# Antibody Fv variants against a TIGR04076 family protein

Target, a TIGR04076 family protein from Chloroflexota: MSVRVRPSAPRSRVRGGVIVSGPYKVHVEITSIKGGCPLGHKVGHAWLVEGGKTPGGVCAAAWNAVFPYVRVLSAGGDFDWAKDKDVMSFACPDAENAAVFELRRLRD

Starting Fv, with heavy and light chains each numbered sequentially: VH: QVQLVQSGAEVKKPGSSVKVSCKASGGSFRFAFVSWVRQAPGQGLEWMGGITPVRDKANYAQKFQGRVTITADESTSTAYMELSSLRSEDTAVYYCARLETLYPPGPFGLDVWGQGTLVTVSS VL: AIRMTQSPSSVSASVGDRVTITCRASQGIYNNVAWYQQKPGRAPKLLISTASRLASGVPSRFSGGGSGRGFTLTISSLQLEDFATYYCQQNRNLPYTFGQGTKVEIK

Predicted complex (target, then binder):
């Protein structure tokens, strides 16, 4: 029957008459690597994603895999399966050497 | 310049706990990886664990799992290490040290160290 | 955890000597090695990161080399101020681990 449609964009909160808008920053960190990363990424390497830009120096294949989720988090979207709506982890597509990237939306 | 200043020396009894603070100034705290490293008298360096404050999740060496708790408070730029169920072999100097994590990286190593905190555990 | 084994445990050398300290990892760690110098009563000081990158303010007589599992720290011409204990550390994976240390004694 009916699908309940909510307004797709959350309304920006007004603070002192100014609409607060803009993307959230997203912290991206490698938290583990199964084997060795051919591109030399290390556990603990991190990037701060802001302004909708691709961060320099991150593996392109890994970025392609995590970019859609970074974009949703940055835009203020949530994933309904996530226990912590600000945090997600993904492995890069290299099955033998899978680096795990933790994405964290920063609310300030 | 970046500095790490630790809390003062402590004398503790076996079975008690100690909590050492490490206050950062002059640089980014939120994205640095803050490690805790101890050194018993006349012994080498032993990595205990660390935290990147923004992740608010600590990692521990297996030897200390269950006895050590590492936390960070971004509002005061202070990391903490608490070691429980103290024994005489826990007598050591406890250091905090930081590693810059954000790309483009600085040296990927512990480039800033606190002055150390002597913890003496005596019966 | 990745074990780091240093050798020798100590070395006695004269001013001007070339000193080489070796560190071996229990598995391949690429270039994920740092070296530290520690003088008695003081906190460690970073000398080398990424196996061979000299830290700021470190004299050029210090150099690092190696990759994979075997790494070296070399002091090309030992000075009096180089009397200290030296540690390697892997930072490839958590938990990070240190070598046992090498004491360099000037004699």
């Amino acid at each position: 029957m009916s699908v309940r449609v909510r307004p797709s964009a959350p309304r920006s909160r007004v603070r002192g008459g100014v609409i607060v808008s803009g993307p959230y920053k997203v912290h991206v960190e490698i938290t583990s690597i199964k084997g060795g990363c051919p591109l030399g990424h290390k556990v603990g390497h991190a990037w701060l994603v802001e302004g909708g830009k691709t961060p320099g120096g991150v593996c392109a294949a890994a970025w392609n895999a995590v970019f859609p989720y970074v974009r949703v988090l940055s835009a203020g979207g949530d994933f309904d399966w996530a226990k912590d709506k600000d945090v997600m982890s993904f492995a890069c597509p290299d099955a033998e050497n899978a680096a795990v990237f933790e994405l964290r939306r920063l609310r300030d | 310049q970046v500095q790490l200043v630790q809390s003062g020396a402590e004398v503790k009894k076996p079975g008690s706990s100690v909590k050492v603070s490490c206050k950062a100034s002059g640089g980014s705290f939120r994205f640095a990886f803050v490690s805790w490293v101890r050194q018993a008298p006349g012994q080498g360096l032993e990595w205990m664990g660390g935290i990147t404050p923004v992740r608010d999740k600590a990692n521990y060496a297996q030897k200390f799992q269950g006895r050590v708790t590492i936390t960070a408070d971004e509002s005061t730029s202070t990391a903490y290490m608490e070691l429980s169920s103290l024994r005489s072999e826990d007598t050591a100097v406890y250091y905090c040290a930081r590693l810059e994590t954000l790309y483009p990286p600085g040296p990927f190593g512990l480039d800033v160290w606190g002055q150390g905190t002597l913890v003496t555990v005596s019966s | 955890a990745i074990r780091m084994t240093q050798s020798p445990s100590s070395v006695s050398a004269s001013v001007g000597d070339r000193v080489t300290i070796t560190c071996r990892a229990s598995q391949g760690i690429y270039n994920n090695v740092a070296w530290y110098q520690q003088k008695p009563g003081r906190a460690p000081k970073l000398l080398i990161s990424t196996a061979s990158r000299l830290a700021s303010g470190v004299p050029s007589r210090f150099s690092g080399g190696g990759s994979g599992r075997g790494f070296t720290l070399t002091i090309s011409s030992l000075q009096l101020e180089d009397f200290a204990t030296y540690y390697c550390q892997q930072n490839r994976n958590l938990p990070y681990t240190f070598g046992q240390g090498t004491k360099v004694e000037i004699k």

All structures and outcomes here reflect a computer model's view of the interface, not laboratory measurement.

## CDR-H1, CDR-H3 and their neighbors

With lysine in place of heavy Arg30, methionine in place of heavy Phe31 and phenylalanine in place of light Tyr30, predicted binding is far weaker than for the starting design, which remains the baseline. Originally, Arg30 forms a salt bridge with target Asp108, Phe31 rests against target His27, Leu48 and Leu106, and Tyr30 touches target Gly36. The variant cannot be placed reliably on the target, so the loss cannot be traced to one substitution.

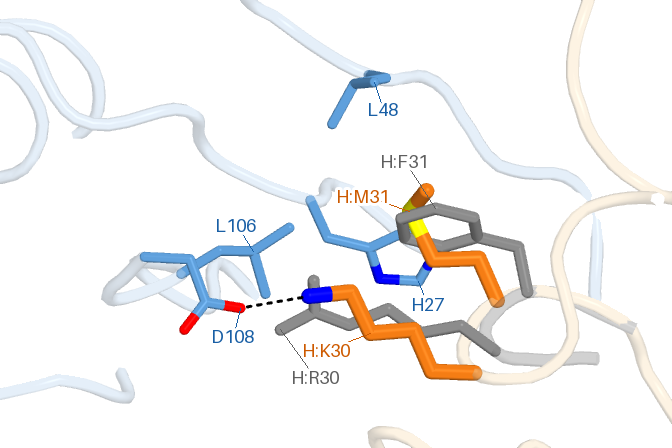
Methionine replacing heavy Phe31 and lysine replacing heavy Arg30 near target His27, Leu48, Leu106 and Asp108, with old side chains gray, new ones orange and target residues blue. Here and below, any dashes link polar atoms that lie close in one sampled model; the text follows the consensus of the predictions, so the two can differ.

Phenylalanine in place of heavy Tyr103, together with histidine in place of light Asn32, likely leaves complex formation unaffected, and the baseline stands. The new ring keeps the backbone hydrogen bond to target Ala46 and the packing on Trp47, while exchanging target Gly56 and Gly57 for His45. The histidine still lies against target Lys42 but loses the hydrogen bond. These similarly sized replacements appear to preserve enough of the fit.

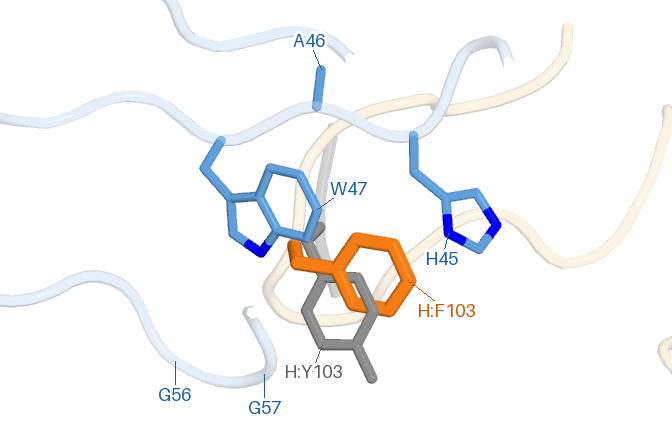
Phenylalanine replacing heavy Tyr103, with target His45, Ala46 and Trp47.

Relative to the baseline, leucine in place of heavy Thr101 and asparagine in place of light Arg92 make the predicted interaction weaker. Leucine retains the backbone bond to target Ala46 and adds packing on Gly44. Asparagine loses arginine's hydrogen bond to the target Gly35 backbone and only grazes Val43, suggesting that the shorter side chain is the liability.

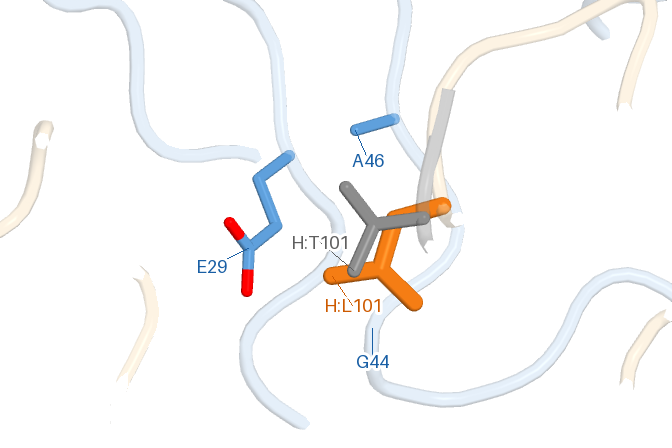
Leucine replacing heavy Thr101, with target Gly44 and Ala46.

For this binder, serine in place of heavy Val54, isoleucine in place of heavy Tyr103 and glutamate in place of heavy Phe108 are predicted to hinder binding severely. The original residues cover target His27 and Leu106, Trp47, and Lys42 and Gly44, respectively. No dependable arrangement of the complex emerges, plausibly because so much nonpolar surface changes at once.

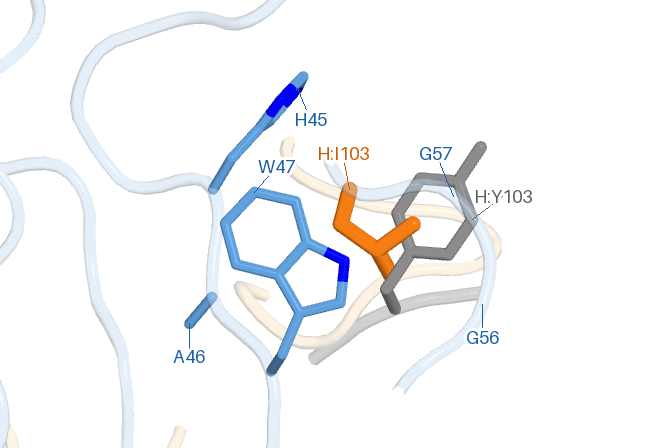
Isoleucine replacing heavy Tyr103, with target His45, Ala46 and Trp47.

With lysine in place of heavy Arg30, aspartate in place of heavy Thr52 and glycine in place of light Tyr30, modelled binding is much weaker than for the baseline. The variant's contacts are uncertain. Thr52 just reaches target Glu29, so aspartate there could be repelled, while glycine removes the ring beside target Gly36. Lysine again fails to keep the complex well defined, though it is not tested alone.

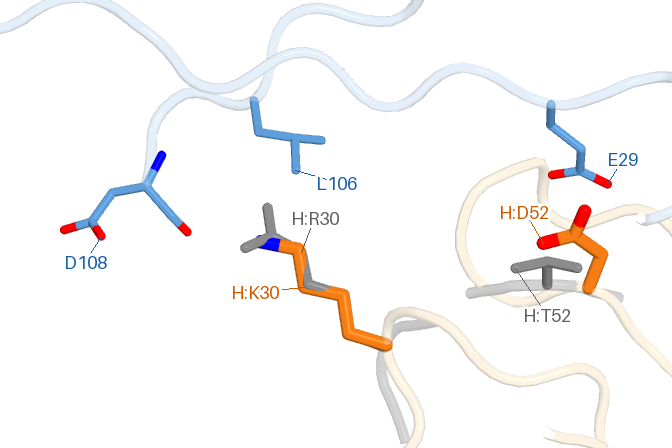
Lysine replacing heavy Arg30 and aspartate replacing heavy Thr52, with target Glu29, Leu106 and Asp108.

## Around target Lys42 and Ala46

Aspartate in place of light Asn32, paired with tyrosine in place of light Arg92, likely has little effect on complex formation, and neither is adopted. Aspartate turns the hydrogen bond to target Lys42 into a salt bridge, and tyrosine takes over the bond to the target Gly35 backbone. Any benefit from the charge pair may be small or offset by the second substitution.

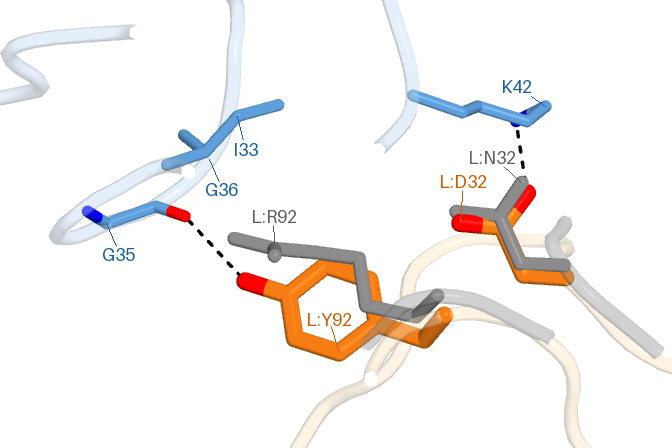
Tyrosine replacing light Arg92 and aspartate replacing light Asn32, with target Gly35 and Lys42.

Compared with the baseline, histidine in place of heavy Thr101 and threonine in place of heavy Tyr103 weaken the computed interaction. Both original residues hydrogen-bond to target Ala46, backbone to backbone, as in a β-sheet. Histidine merely touches Ala46, and threonine makes no lasting contact. A new bond from heavy Thr52 to target Glu29 apparently cannot offset the lost pairing and ring packing.

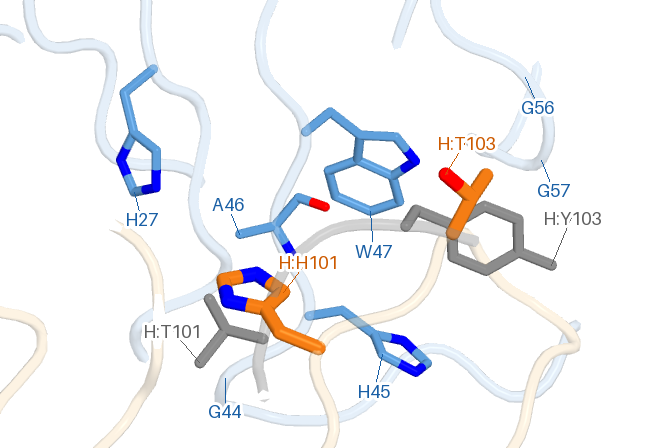
Threonine replacing heavy Tyr103 and histidine replacing heavy Thr101, with target Ala46 and Trp47.

Aspartate in place of heavy Phe31 and glycine in place of light Asn31 are expected to hinder binding greatly. The model finds no trustworthy binding position. Aspartate would bring a charge, costly to strip of water, against target Leu48 and Leu106, while glycine cannot supply asparagine's side-chain bond to target Lys42. Either could contribute.

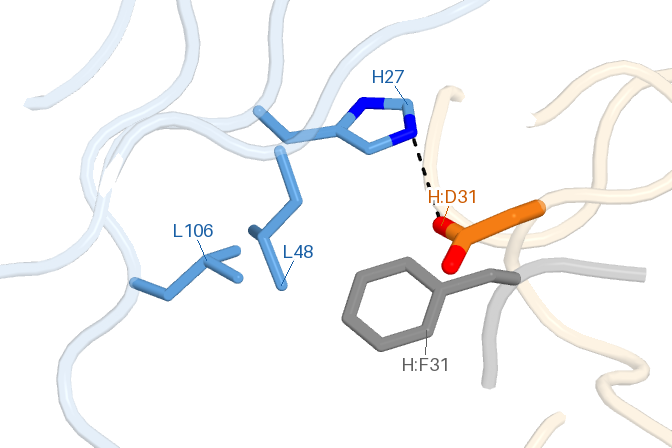
Aspartate replacing heavy Phe31, with target His27, Leu48 and Leu106.

With leucine in place of heavy Thr101 and aspartate in place of light Asn32, predicted binding is stronger, and this variant becomes the baseline. Leucine adds packing on target Gly44 while preserving the Ala46 backbone bond, and aspartate forms a salt bridge with target Lys42. Heavy Tyr103 leaves target Gly56, packs on His45 and hydrogen-bonds to His41. Each substitution appeared earlier alongside a replacement of light Arg92, which may have masked a benefit.

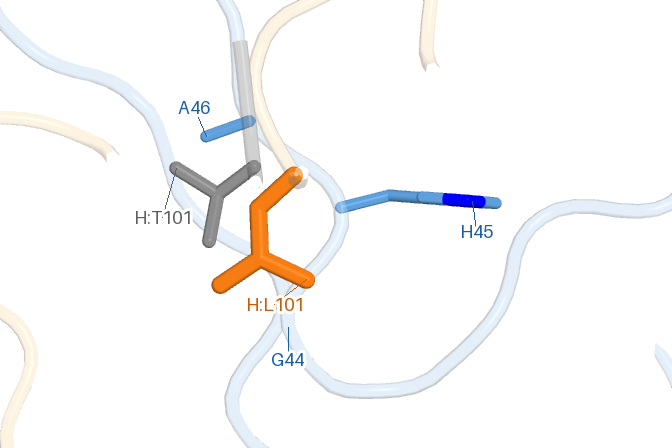
Leucine replacing heavy Thr101, with target Gly44, His45 and Ala46.

## CDR-H2 and the light-chain loops

Threonine in place of heavy Lys57, combined with tyrosine in place of light Arg92, likely disfavors complex formation strongly. Heavy position 57 has no persistent target contact either way. In this baseline, Arg92 bonds to the backbone of target Ile33, Lys34 and Gly35, whereas tyrosine holds none of them. Heavy Tyr103 also leaves target His41 and His45. Tyrosine was tolerated earlier, so its effect seems to depend on context.

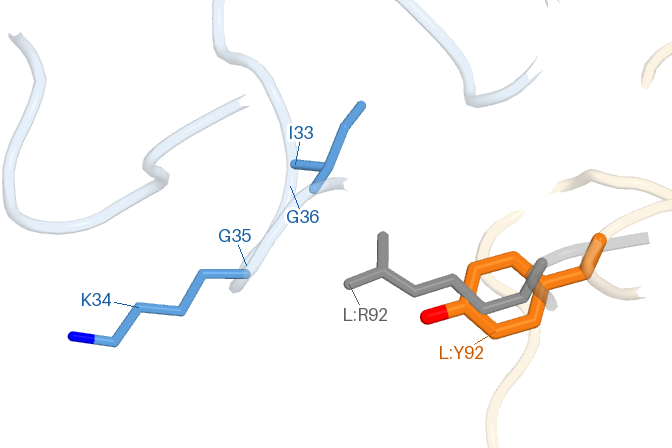
Tyrosine replacing light Arg92, with target Ile33, Lys34 and Gly35.

Relative to the baseline, threonine in place of heavy Lys57 and methionine in place of heavy Leu110 strengthen the predicted interaction, and both are carried forward. Neither position steadily touches the target, so direct contacts do not explain the gain. Nearby, heavy Thr52 gains a bond to target Glu29 and heavy Arg55 packs on target Thr31, while like-charge approaches to target Arg104 and Asp108 disappear. An indirect adjustment of the loops is plausible.

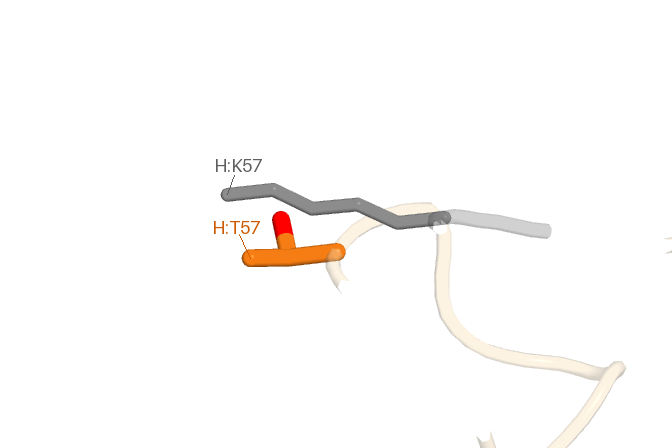
Threonine replacing heavy Lys57, with no target residue close enough to be drawn.

For this binder, isoleucine in place of heavy Val54 and leucine in place of heavy Pro107 are predicted to impair binding sharply. Val54 lies against target His27 and makes a backbone hydrogen bond with target Arg104, while Pro107 has no regular contact. The variant's placement is unresolved. Isoleucine might crowd the site, or losing proline might loosen CDR-H3.

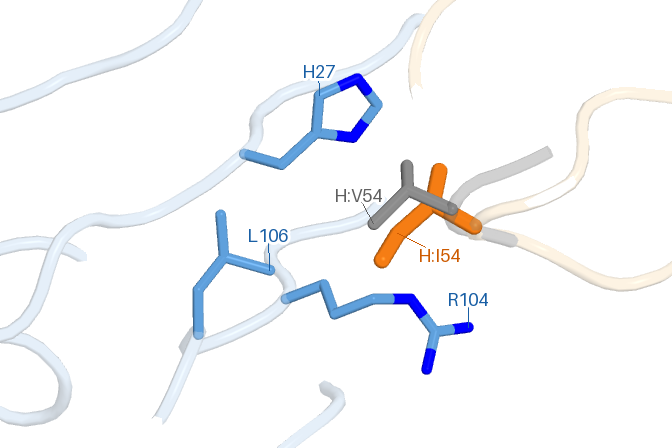
Isoleucine replacing heavy Val54, with target His27, Arg104 and Leu106.

With tyrosine in place of heavy Phe33 and aspartates in place of light Tyr30 and light Asn91, modelled binding is stronger, and all three join the baseline. Tyr33 reaches target Gly44, which phenylalanine did not steadily touch. Asp91 adds a salt bridge to target Lys42, where asparagine only hydrogen-bonded, and light Asn93 gains a bond to the target Gly35 backbone. Light position 30 is out of steady contact before and after. A second carboxylate at the lysine is an attractive explanation, but it is not isolated.

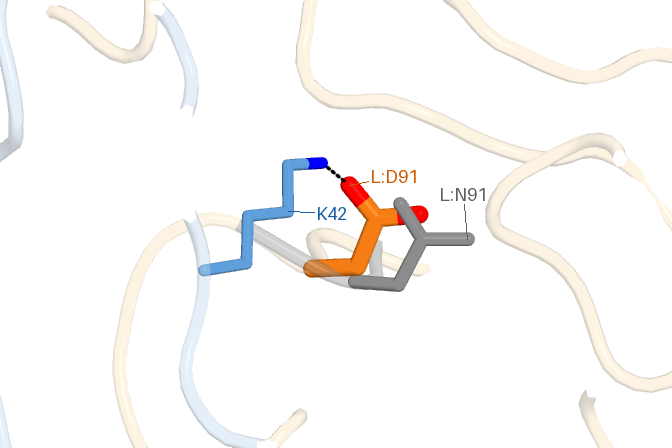
Aspartate replacing light Asn91, with target Lys42.

## CDR-H3 and the charged contacts

Serines in place of heavy Arg30 and heavy Leu101, with glutamine in place of heavy Phe108, likely disfavor complex formation by a wide margin. The salt bridge to target Asp108 disappears, as does these residues' packing on target Lys42, Gly44 and His45. Ser101 keeps the backbone bond to target Ala46, suggesting that this pairing needs side-chain support.

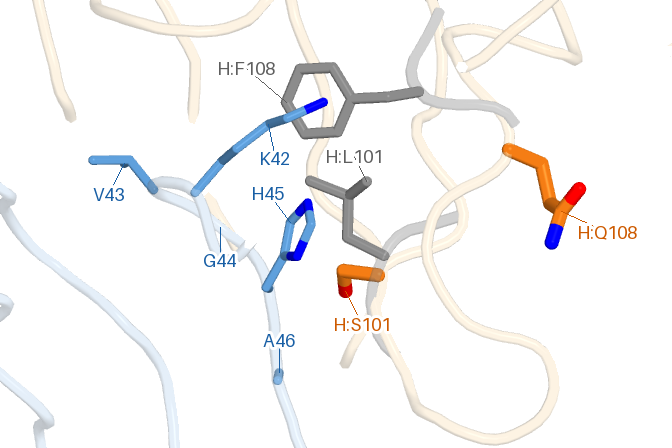
Serine replacing heavy Leu101 and glutamine replacing heavy Phe108, with target Lys42, Gly44, His45 and Ala46.

Against the baseline, valine in place of heavy Leu102 and glutamine in place of heavy Tyr103 make the computed interaction weaker. Leu102 covers target Ala46, Trp47 and Leu48, and Tyr103 engages target His41, His45, Ala46, Trp47 and Gly57. Neither replacement maintains contact, and heavy Leu101 also loses its backbone bond to Ala46. The large side chains probably help hold this loop against the target strand.

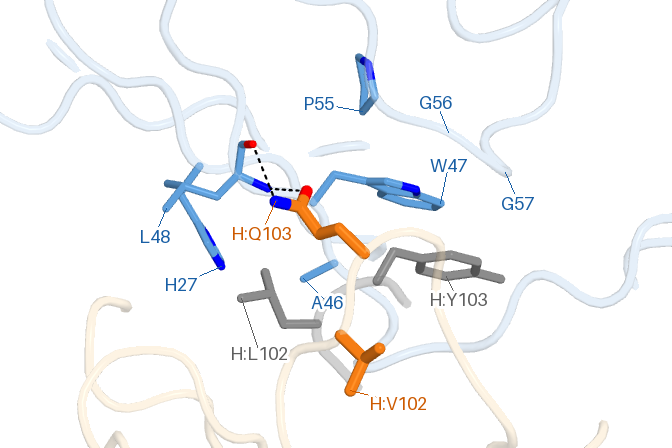
Glutamine replacing heavy Tyr103 and valine replacing heavy Leu102, with target Ala46, Trp47 and Leu48.

Lysines in place of heavy Arg55 and light Arg92 are expected to hinder binding markedly, and the baseline stands. Arg55 forms salt bridges with both target Glu29 and Glu102, whereas lysine keeps only Glu29 and lies against target Arg104. Heavy Tyr33, Thr52 and Val54 lose contacts too. Light position 92 now only brushes the target with either residue, so the likelier cause is losing Arg55's broad guanidinium group, which can span two carboxylates.

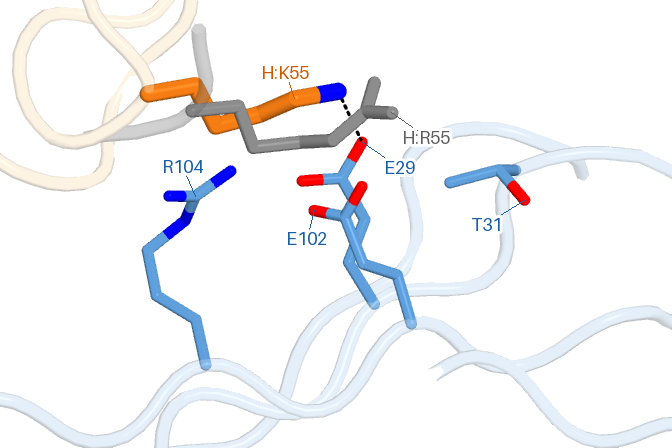
Lysine replacing heavy Arg55, with target Glu29, Thr31, Glu102 and Arg104.

With arginine in place of heavy Phe108 and glutamate in place of light Asp32, predicted binding is far weaker than for the baseline. Glutamate preserves the salt bridge to target Lys42. Arginine hydrogen-bonds to target His45, but it gives up the ring's packing on Lys42 and His45 and brings a positive charge beside the lysine, a probable source of the loss.

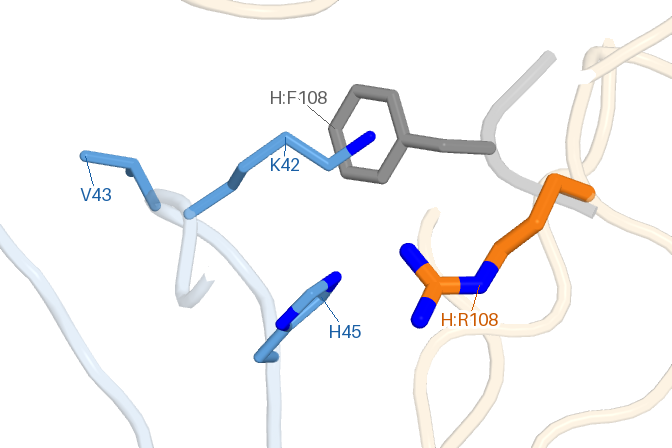
Arginine replacing heavy Phe108, with target Lys42, Val43 and His45.

## The complete interface

The best design overall carries heavy Tyr33, Thr57, Leu101 and Met110 with light Asp30, Asp32 and Asp91. Its interface is modelled with confidence, and its predicted binding is far stronger than that of the starting design.

Final Fv: VH: QVQLVQSGAEVKKPGSSVKVSCKASGGSFRFAYVSWVRQAPGQGLEWMGGITPVRDTANYAQKFQGRVTITADESTSTAYMELSSLRSEDTAVYYCARLELLYPPGPFGMDVWGQGTLVTVSS VL: AIRMTQSPSSVSASVGDRVTITCRASQGIDNDVAWYQQKPGRAPKLLISTASRLASGVPSRFSGGGSGRGFTLTISSLQLEDFATYYCQQDRNLPYTFGQGTKVEIK

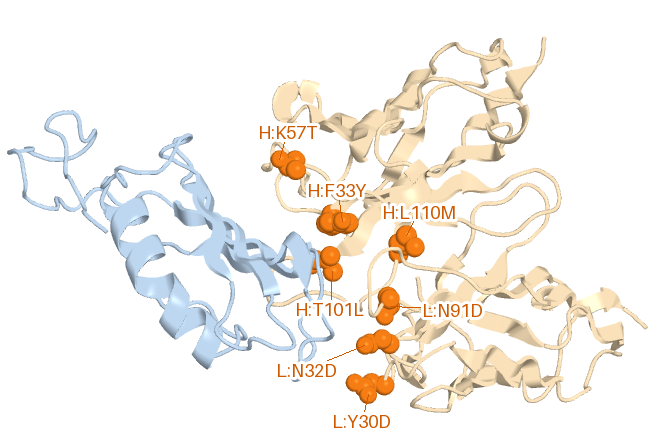
The final complex, with the target pale blue, the binder pale orange and side chains that differ from the start shown as orange spheres.

The predictions favor a CDR-H3 that pairs its backbone with target Ala46 and covers the surrounding strand with large side chains: leucines at heavy 101 and 102, and aromatic rings at heavy 103 and 108. They favor aspartates at light 32 and 91 around target Lys42, arginine at heavy 55 between target Glu29 and Glu102, and arginine at heavy 30 beside target Asp108. Heavy Phe31 and Val54 supply nonpolar packing around target His27, and light Arg92 is best retained near the target's Gly35 loop.

Because substitutions come in groups, these individual preferences are inferences. The predictions argue against small or polar replacements for the CDR-H3 packing residues, positive charge beside target Lys42, negative charge against target Leu48 and Leu106, and treating lysine as interchangeable with arginine.